# Mutating a minibinder against bacterial enoyl-ACP reductase

The target is bacterial enoyl-[acyl-carrier-protein] reductase (NADH).

Target sequence: MIMGVAKAALEASVRYMAEDLGKDGIRVNAISAGPIKTLAASGIGDFRYILKWNELNSPLRRNVTQEEVGRAALYLLSDLGSATTGEVLHVDAGYHIVGMKAVDAPDIAASKGE

Starting binder: SRDAELLRYVKRAVERAFRRRGLDADVGLVRIFSPFEDIIMVAAETRDGREAFALIPVDEEGEVDEEDLERAIEELIERLR

Co-folded model of the target and the binder:
């Protein structure tokens, strides 16, 4: 994924900026969101597969909504998040904890037998 | 950094548009990464607690399209009026 390297660099930047700016009272955070159909990638065939994969494998067994991501952003931006800085908050129905377990496994092949 | 400059630019553009329309709202931004997208979410909240959100794609050059920015601003204004 082209975005994989860029994502890691962004996450490192969030920590650097939070450390650098924290003494000035400035908080720096980001959200790592799960895929959302209504974002720029809708209508792409690979995107539908990834949405289904996330739905089947995420701890919450569903995809996140734009509204859920927006509410998390409000938390980070408001006084509710006043002690939160340097955070990359996952709003992805828990998918990030699944990791790469199924990437090299035949889980996709097993779904063909349904 | 370039990420901070982009966020400041977008925030100022939204705030300026709100001022021109007489809309008194707090504007916040967060950069959102997903496996396939790089997005700035703009969140706005009026003094009486009404909220709106809009999404602005960030391209591979790390910039936003002005038409996307203007569309997001209009969406926010419509939801908050």
């Amino acid at each position: 994924m082209i975005m994989g390297v860029a994502k890691a660099a962004l996450e490192a930047s969030v920590r650097y900026m939070a450390e650098d700016l924290g003494k000035d009272g400035i908080r720096v955070n980001a959200i790592s969101a799960g895929p959302i159909k209504t974002l720029a990638a809708s209508g792409i065939g690979d995107f539908r597969y990834i949405l289904k994969w996330n739905e089947l494998n995420s701890p919450l067994r569903r995809n996140v909504t734009q509204e859920e991501v927006g509410r998390a952003a409000l938390y980070l931006l408001s006084d509710l998040g006043s002690a939160t800085t340097g955070e990359v908050l996952h709003v992805d129905a828990g998918y990030h904890i699944v990791g790469m377990k199924a990437v090299d496994a035949p889980d996709i092949a097993a779904s063909k037998g349904e | 950094s370039r990420d901070a400059e982009l966020l400041r630019y977008v925030k100022r553009a939204v705030e300026r548009a709100f001022r021109r329309r007489g809309l008194d709202a707090d504007v916040g931004l967060v950069r959102i990464f997903s496996p396939f997208e790089d997005i700035i979410m703009v969140a706005a909240e009026t003094r009486d607690g009404r909220e709106a959100f809009a999404l602005i794609p960030v391209d591979e050059e790390g910039e936003v399209d002005e038409e996307d920015l203007e569309r997001a601003i209009e969406e926010l204004i419509e939801r908050l009026r």

All structures and outcomes here come from comparing computed predictions, and none is measured.

## The strands facing the target

What happens when binder valine 30 and leucine 55 both change to methionine? Val30, on the first strand, touches target Ala30, Ile31 and Ala73, while Leu55, on the third, meets target Leu39 and Gln66. The pair is predicted to improve binding and becomes the running best. Met30 keeps the old contacts and reaches target Leu76 and Leu77, and Met55 trades target Leu39 for Ile36. Longer, flexible side chains may fill this nonpolar surface better, though neither mutation can be credited alone.

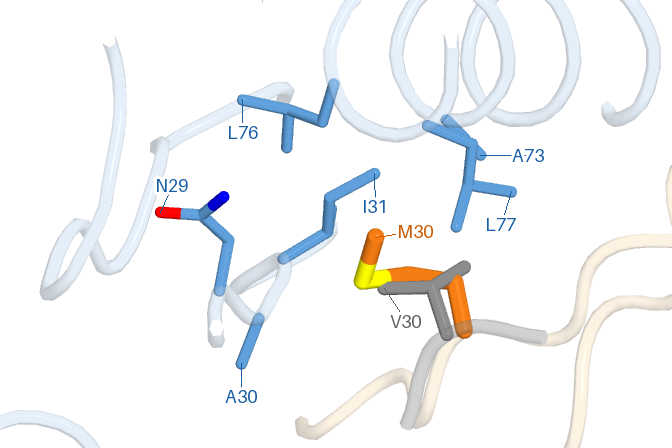
Valine 30 to methionine, with the old side chain gray, the new one orange and target residues including Ala73, Leu76 and Leu77 blue. Here and below, any dashes link polar atoms that lie close in one sampled model; a bond that most other predictions lack is treated as absent in the text.

How does methionine 41 to glutamine fare? From the binder's second strand, Met41 rests against target Val69 and Gly70. The variant is expected to be a much weaker binder. It cannot be placed reliably on the target, perhaps because a polar amide is costly to bury against this nonpolar stretch of helix.

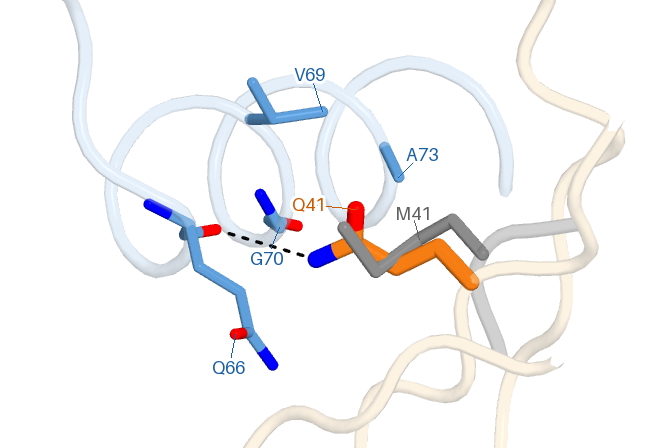
Methionine 41 to glutamine, near target Val69 and Gly70.

What does isoleucine 32 to valine do? Binder Ile32, on the first strand, contacts target Ile31 and Val69. The mutation is predicted to strengthen binding and joins both methionines in the running best. Val32 touches the same residues, so the contacts do not explain the gain.

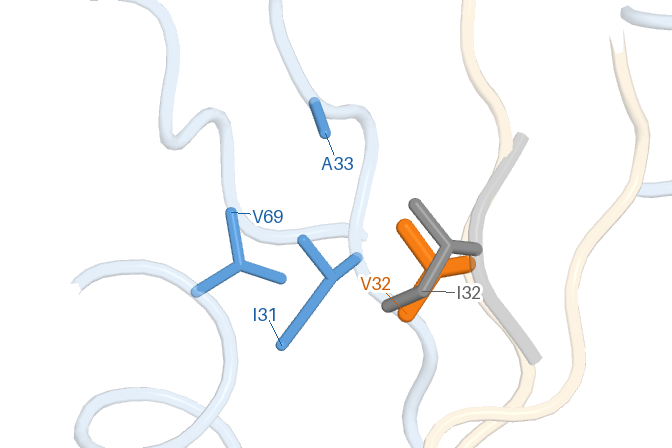
Isoleucine 32 to valine, beside target Ile31, Ala33 and Val69.

What if methionine 30 to serine is paired with glutamate 51 to arginine? Binder Met30 spans the patch from target Ile31 to Leu77, and third-strand Glu51 forms a salt bridge with target Arg71 while touching Leu74. This variant is predicted to bind far worse, and no dependable bound arrangement emerges. Serine probably leaves the patch uncovered, and arginine may repel target Arg71.

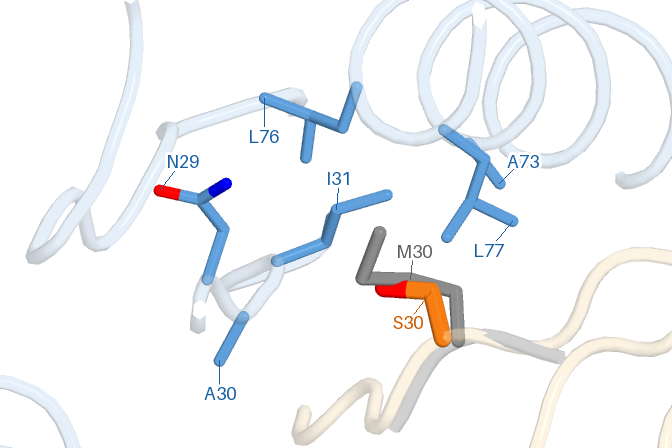
Methionine 30 to serine, facing target Ile31, Ala73, Leu76 and Leu77.

## The loop and its neighboring strands

What is the effect of phenylalanine 36 to aspartate? Phe36 sits in a binder loop against target Phe47 and Ile50. Predicted binding is essentially unchanged, and the running best keeps Phe36. Asp36 still touches target Phe47 but loses Ile50, which suggests that the aromatic ring contributes little overall.

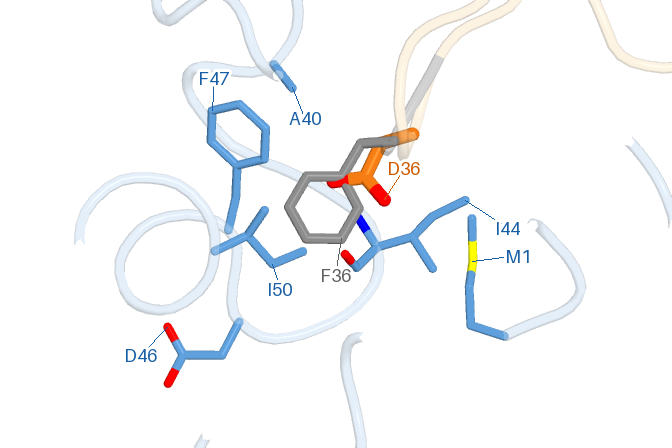
Phenylalanine 36 to aspartate, near target Phe47 and Ile50.

How do phenylalanine 33 to leucine, methionine 41 to valine and alanine 43 to leucine work together? First-strand Phe33 touches target Leu10 and Ala30 and makes backbone hydrogen bonds with target Ile31 and Ala33. On the second strand, Met41 covers target Val69 and Gly70, and Ala43 meets target Leu74. The combination is computed to be strongly unfavorable. Leu33 loses only target Ala30 and Leu43 adds target Leu77, but Val41 merely grazes target Ala73. Lost reach at position 41 is a plausible cause, although it is not isolated.

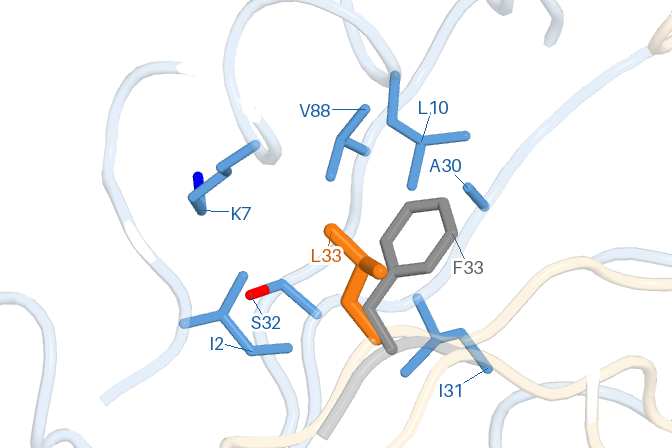
Phenylalanine 33 to leucine, with target Leu10, Ala30 and Ile31.

What comes of glycine 28 to valine with arginine 31 to isoleucine? On the binder's first strand, Gly28 brushes target Leu77 and Arg31 shares a backbone hydrogen bond with target Ile31. These mutations are predicted to impair binding. Val28 meets target Leu77 more fully, but the backbone bond disappears and binder Glu51 leaves target Leu74. The added bulk may nudge the strand away from its partner.

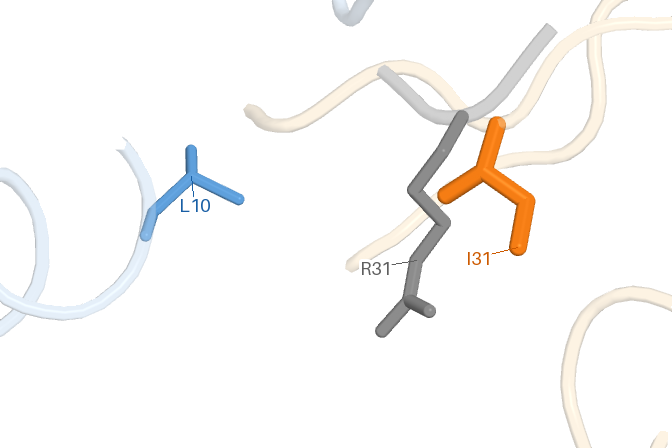
Arginine 31 to isoleucine, shown with target Leu10.

What about phenylalanine 33 to aspartate, phenylalanine 36 to serine and phenylalanine 53 to tyrosine? Binder Phe33 contacts target Leu10 and Ala30, and Phe36 contacts target Phe47 and Ile50. Third-strand Phe53 lies across target Glu67, Gly70, Arg71 and Leu74, with its backbone hydrogen-bonded to Gln66. The result is expected to be a far weaker binder. Asp33 retains only its backbone bonds, Ser36 loses target Ile50 and Tyr53 loses target Glu67. Binder Ser34 gains a hydrogen bond to the backbone of target Gly34, apparently too little to offset the lost packing.

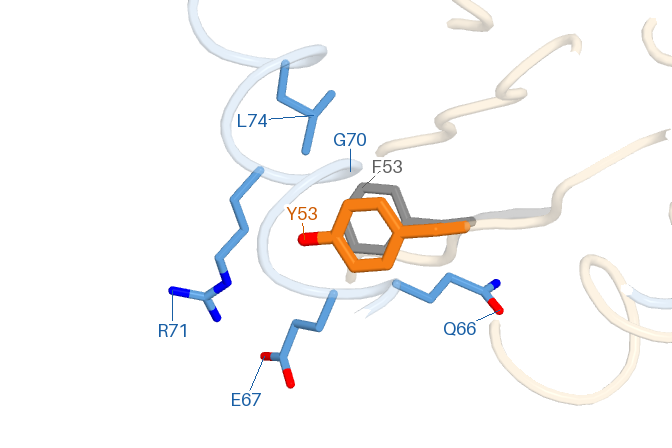
Phenylalanine 53 to tyrosine, over target Glu67, Gly70, Arg71 and Leu74.

## Along the target helix from Gln66 to Leu77

How does the design respond to alanine 43 to serine? The methyl group of binder Ala43 sits against target Leu74. The mutation is predicted to weaken binding greatly. Ser43 still touches that leucine, while binder Phe33 shifts from target Ala30 to Lys7 and Ser32. A hydroxyl is probably ill suited to this nonpolar spot, though the contacts hardly explain so large an effect.

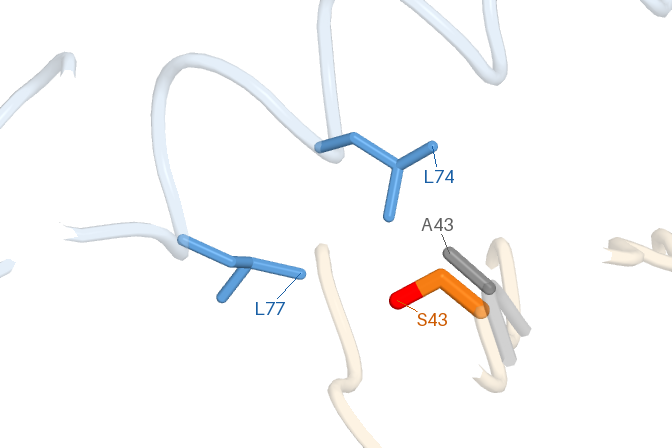
Alanine 43 to serine, beside target Leu74 and Leu77.

What does glycine 28 to leucine do by itself? Binder Gly28 has only glancing contact with target Leu77. The variant is predicted to bind worse than the running best. Leu28 settles against that residue, but binder Arg31 loses its backbone bond and Glu51 loses target Leu74. The same losses accompany Val28, suggesting that a bulky side chain here disturbs strand pairing.

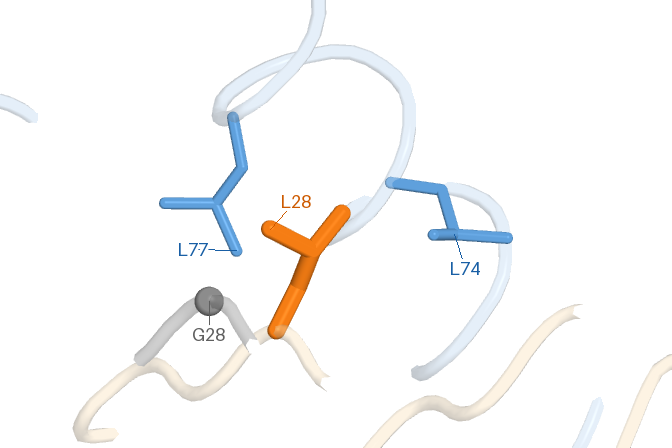
Glycine 28 to leucine, near target Leu74 and Leu77.

And methionine 30 to tryptophan? Binder Met30 nestles among target Ala30, Ile31, Ala73, Leu76 and Leu77. The exchange is computed to be highly unfavorable, leaving the binder's placement uncertain. Tryptophan is largely nonpolar, but its broad, rigid ring probably cannot fit where a flexible chain does.

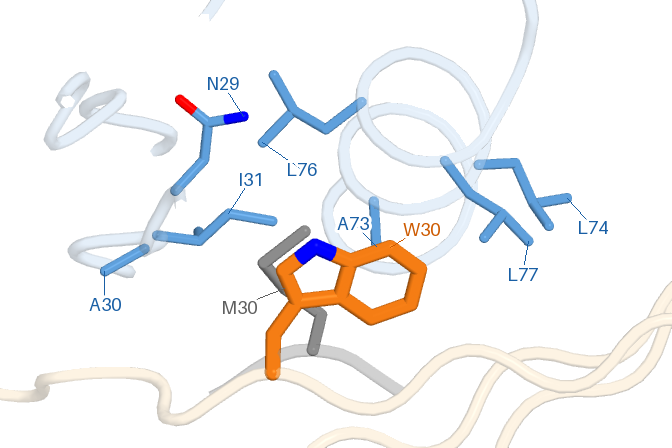
Methionine 30 to tryptophan, among target Ile31, Ala73, Leu76 and Leu77.

What follows from aspartate 3 to leucine, methionine 41 to tyrosine and alanine 54 to tryptophan? Asp3, in the binder's first helix, has no lasting target contact. Met41 touches target Val69 and Gly70, and third-strand Ala54 skims target Gln66. Together the mutations are predicted to impair binding severely. There is no trustworthy complex to inspect, but the new rings may crowd the target helix or the binder's own fold.

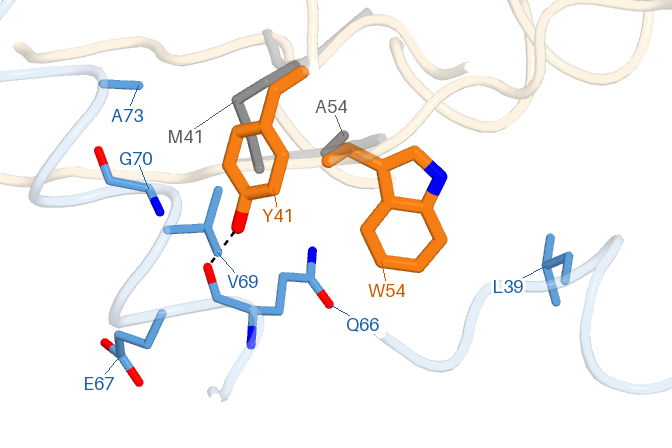
Methionine 41 to tyrosine and alanine 54 to tryptophan, with target Gln66, Val69 and Gly70.

How does methionine 30 to serine fare alone? Binder Met30 links target Ala30 and Ile31 to the helix residues Ala73, Leu76 and Leu77. A much weaker binder is expected. Ser30 reaches neither leucine and only brushes the nearer residues, and binder Glu37 loses a hydrogen bond to target Thr38. The mutation is therefore costly even with Glu51 intact, probably because a short polar side chain leaves the patch unfilled.

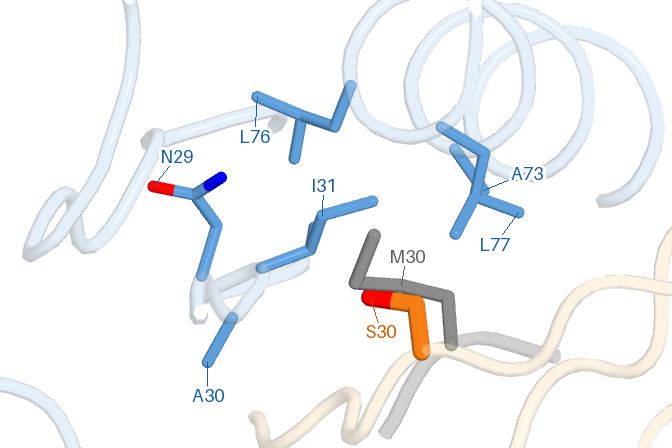
Methionine 30 to serine, with target Ala30, Ile31, Ala73, Leu76 and Leu77.

What happens with methionine 30 to leucine, phenylalanine 33 to arginine and glycine 49 to glutamate? Binder Met30 fills the patch around target Ala73, Phe33 touches target Leu10 and Ala30, and third-strand Gly49 makes no consistent contact. The variant is predicted to bind far worse, with no reliable position on the target. A charge beside target Leu10 or leucine's branched shape could be responsible, but their effects cannot be separated.

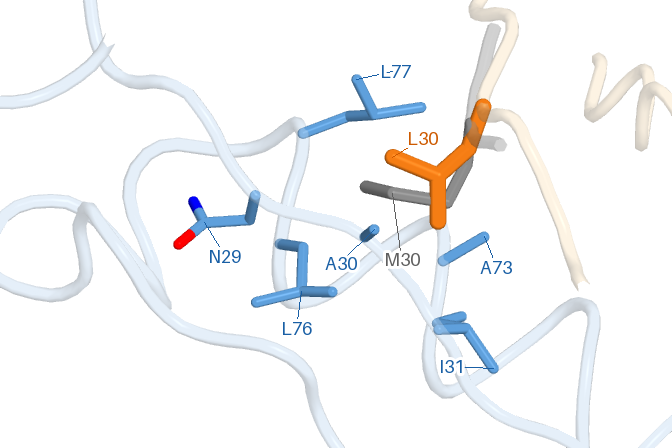
Methionine 30 to leucine, facing target Ile31, Ala73 and Leu77.

## The sheet and its surroundings

What if phenylalanine 36 to aspartate accompanies phenylalanine 53 to leucine? Binder Phe36 meets target Phe47 and Ile50, while Phe53 covers the target helix around Gly70. The pair is predicted to weaken binding sharply, and the bound geometry is unresolved. Since Asp36 alone makes little difference, Leu53 is the likelier cause. A flat ring may cover the surface left open by the target's glycine better than leucine can.

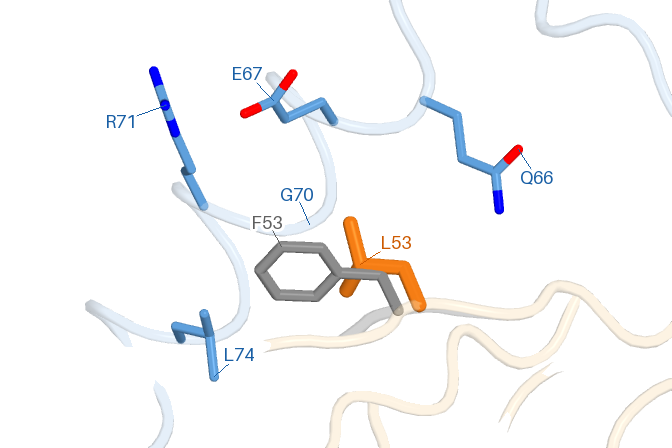
Phenylalanine 53 to leucine, over target Glu67, Gly70 and Leu74.

How do valine 32 to tyrosine, glutamate 51 to tyrosine and phenylalanine 53 to leucine combine? Binder Val32 touches target Ile31 and Val69, Glu51 pairs with target Arg71, and Phe53 lies over target Gly70. This set is computed to be very unfavorable and yields no convincing complex. Crowding at position 32, removal of the salt bridge and loss of the ring at 53 could each contribute.

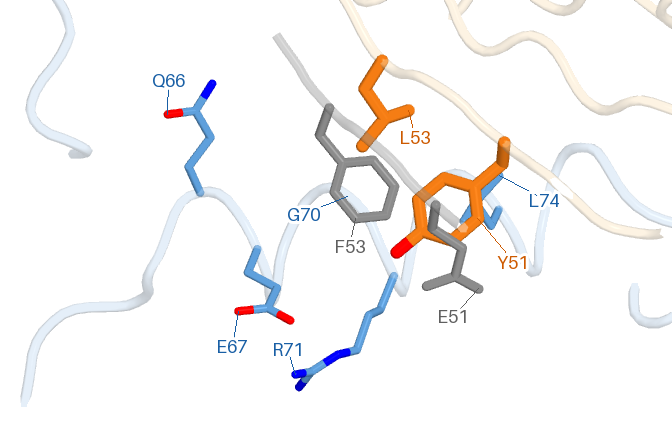
Phenylalanine 53 to leucine and glutamate 51 to tyrosine, near target Gly70, Arg71 and Leu74.

What of methionine 30 to arginine with glutamate 51 to phenylalanine? Binder Met30 reaches target Leu76 and Leu77, and Glu51 engages target Arg71 and Leu74. The variant is expected to be a far weaker binder, and its contacts cannot be assigned with confidence. It would presumably bury a charge in the nonpolar patch while giving up the salt bridge.

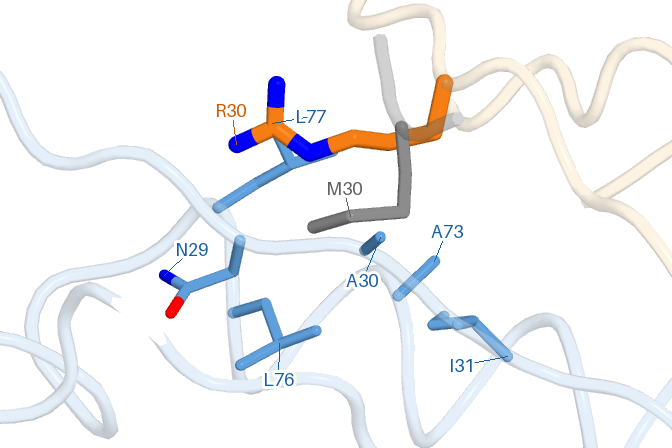
Methionine 30 to arginine, among target Ala73, Leu76 and Leu77.

What results from leucine 7 to lysine, phenylalanine 36 to aspartate and glutamate 61 to tyrosine? Binder Phe36 touches target Phe47 and Ile50, whereas Leu7, in the first helix, and Glu61, in a loop, have no stable target contact. The variant is predicted to bind far better and becomes the running best. Asp36 now touches target Met1, binder Ser34 hydrogen-bonds to the backbone of target Gly34, and Lys7 and Tyr61 form no lasting contacts. The loop may sit more favorably, but the contacts do not settle the cause: Asp36 alone is neutral, and the Ser34 bond also appears in an unfavorable variant.

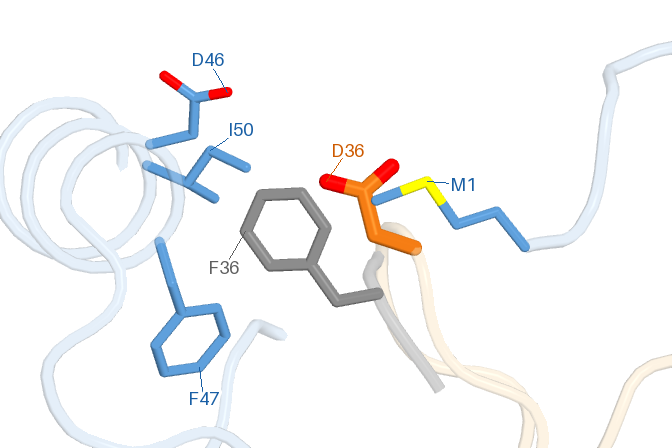
Phenylalanine 36 to aspartate, with target Met1, Phe47 and Ile50.

## The whole interface

The best design overall carries Lys7, Met30, Val32, Asp36, Met55 and Tyr61. Its interface is modelled with confidence, and it is predicted to bind far better than the starting binder.

Final binder: SRDAELKRYVKRAVERAFRRRGLDADVGLMRVFSPDEDIIMVAAETRDGREAFAMIPVDEYGEVDEEDLERAIEELIERLR

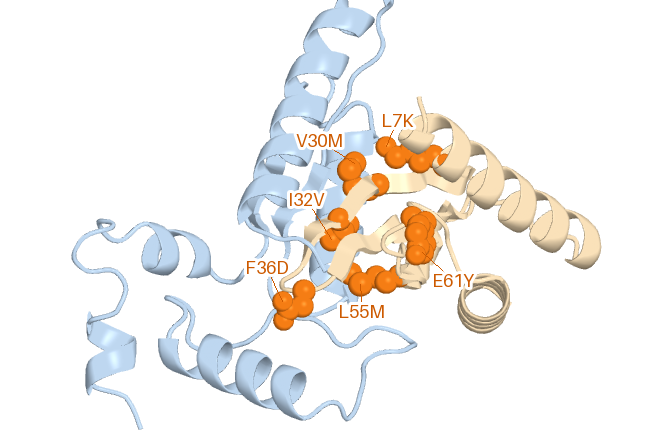
The final complex, with the target pale blue, the binder pale orange and side chains that differ from the start as orange spheres.

The predictions favor a binder whose first strand pairs with the backbone of target Ile31 and Ala33 while its sheet covers the neighboring helix with nonpolar side chains. They favor a long, flexible methionine at binder position 30, reaching target Leu76 and Leu77, and another at 41, over target Val69 and Gly70. Compact residues suit positions 32 and 43, with valine preferred to isoleucine and alanine to serine.

With less certainty, because these positions change only alongside others, they favor phenylalanine at 33 against target Leu10, phenylalanine at 53 over target Gly70, glutamate at 51 opposite target Arg71, and methionine at 55 beside target Ile36. Loop position 36 does not need an aromatic ring.

The predictions argue against polar side chains at binder positions 30, 41 and 43, against a large ring at 30 and possibly 41, and against bulk at 28, where added contact comes with the loss of a backbone hydrogen bond.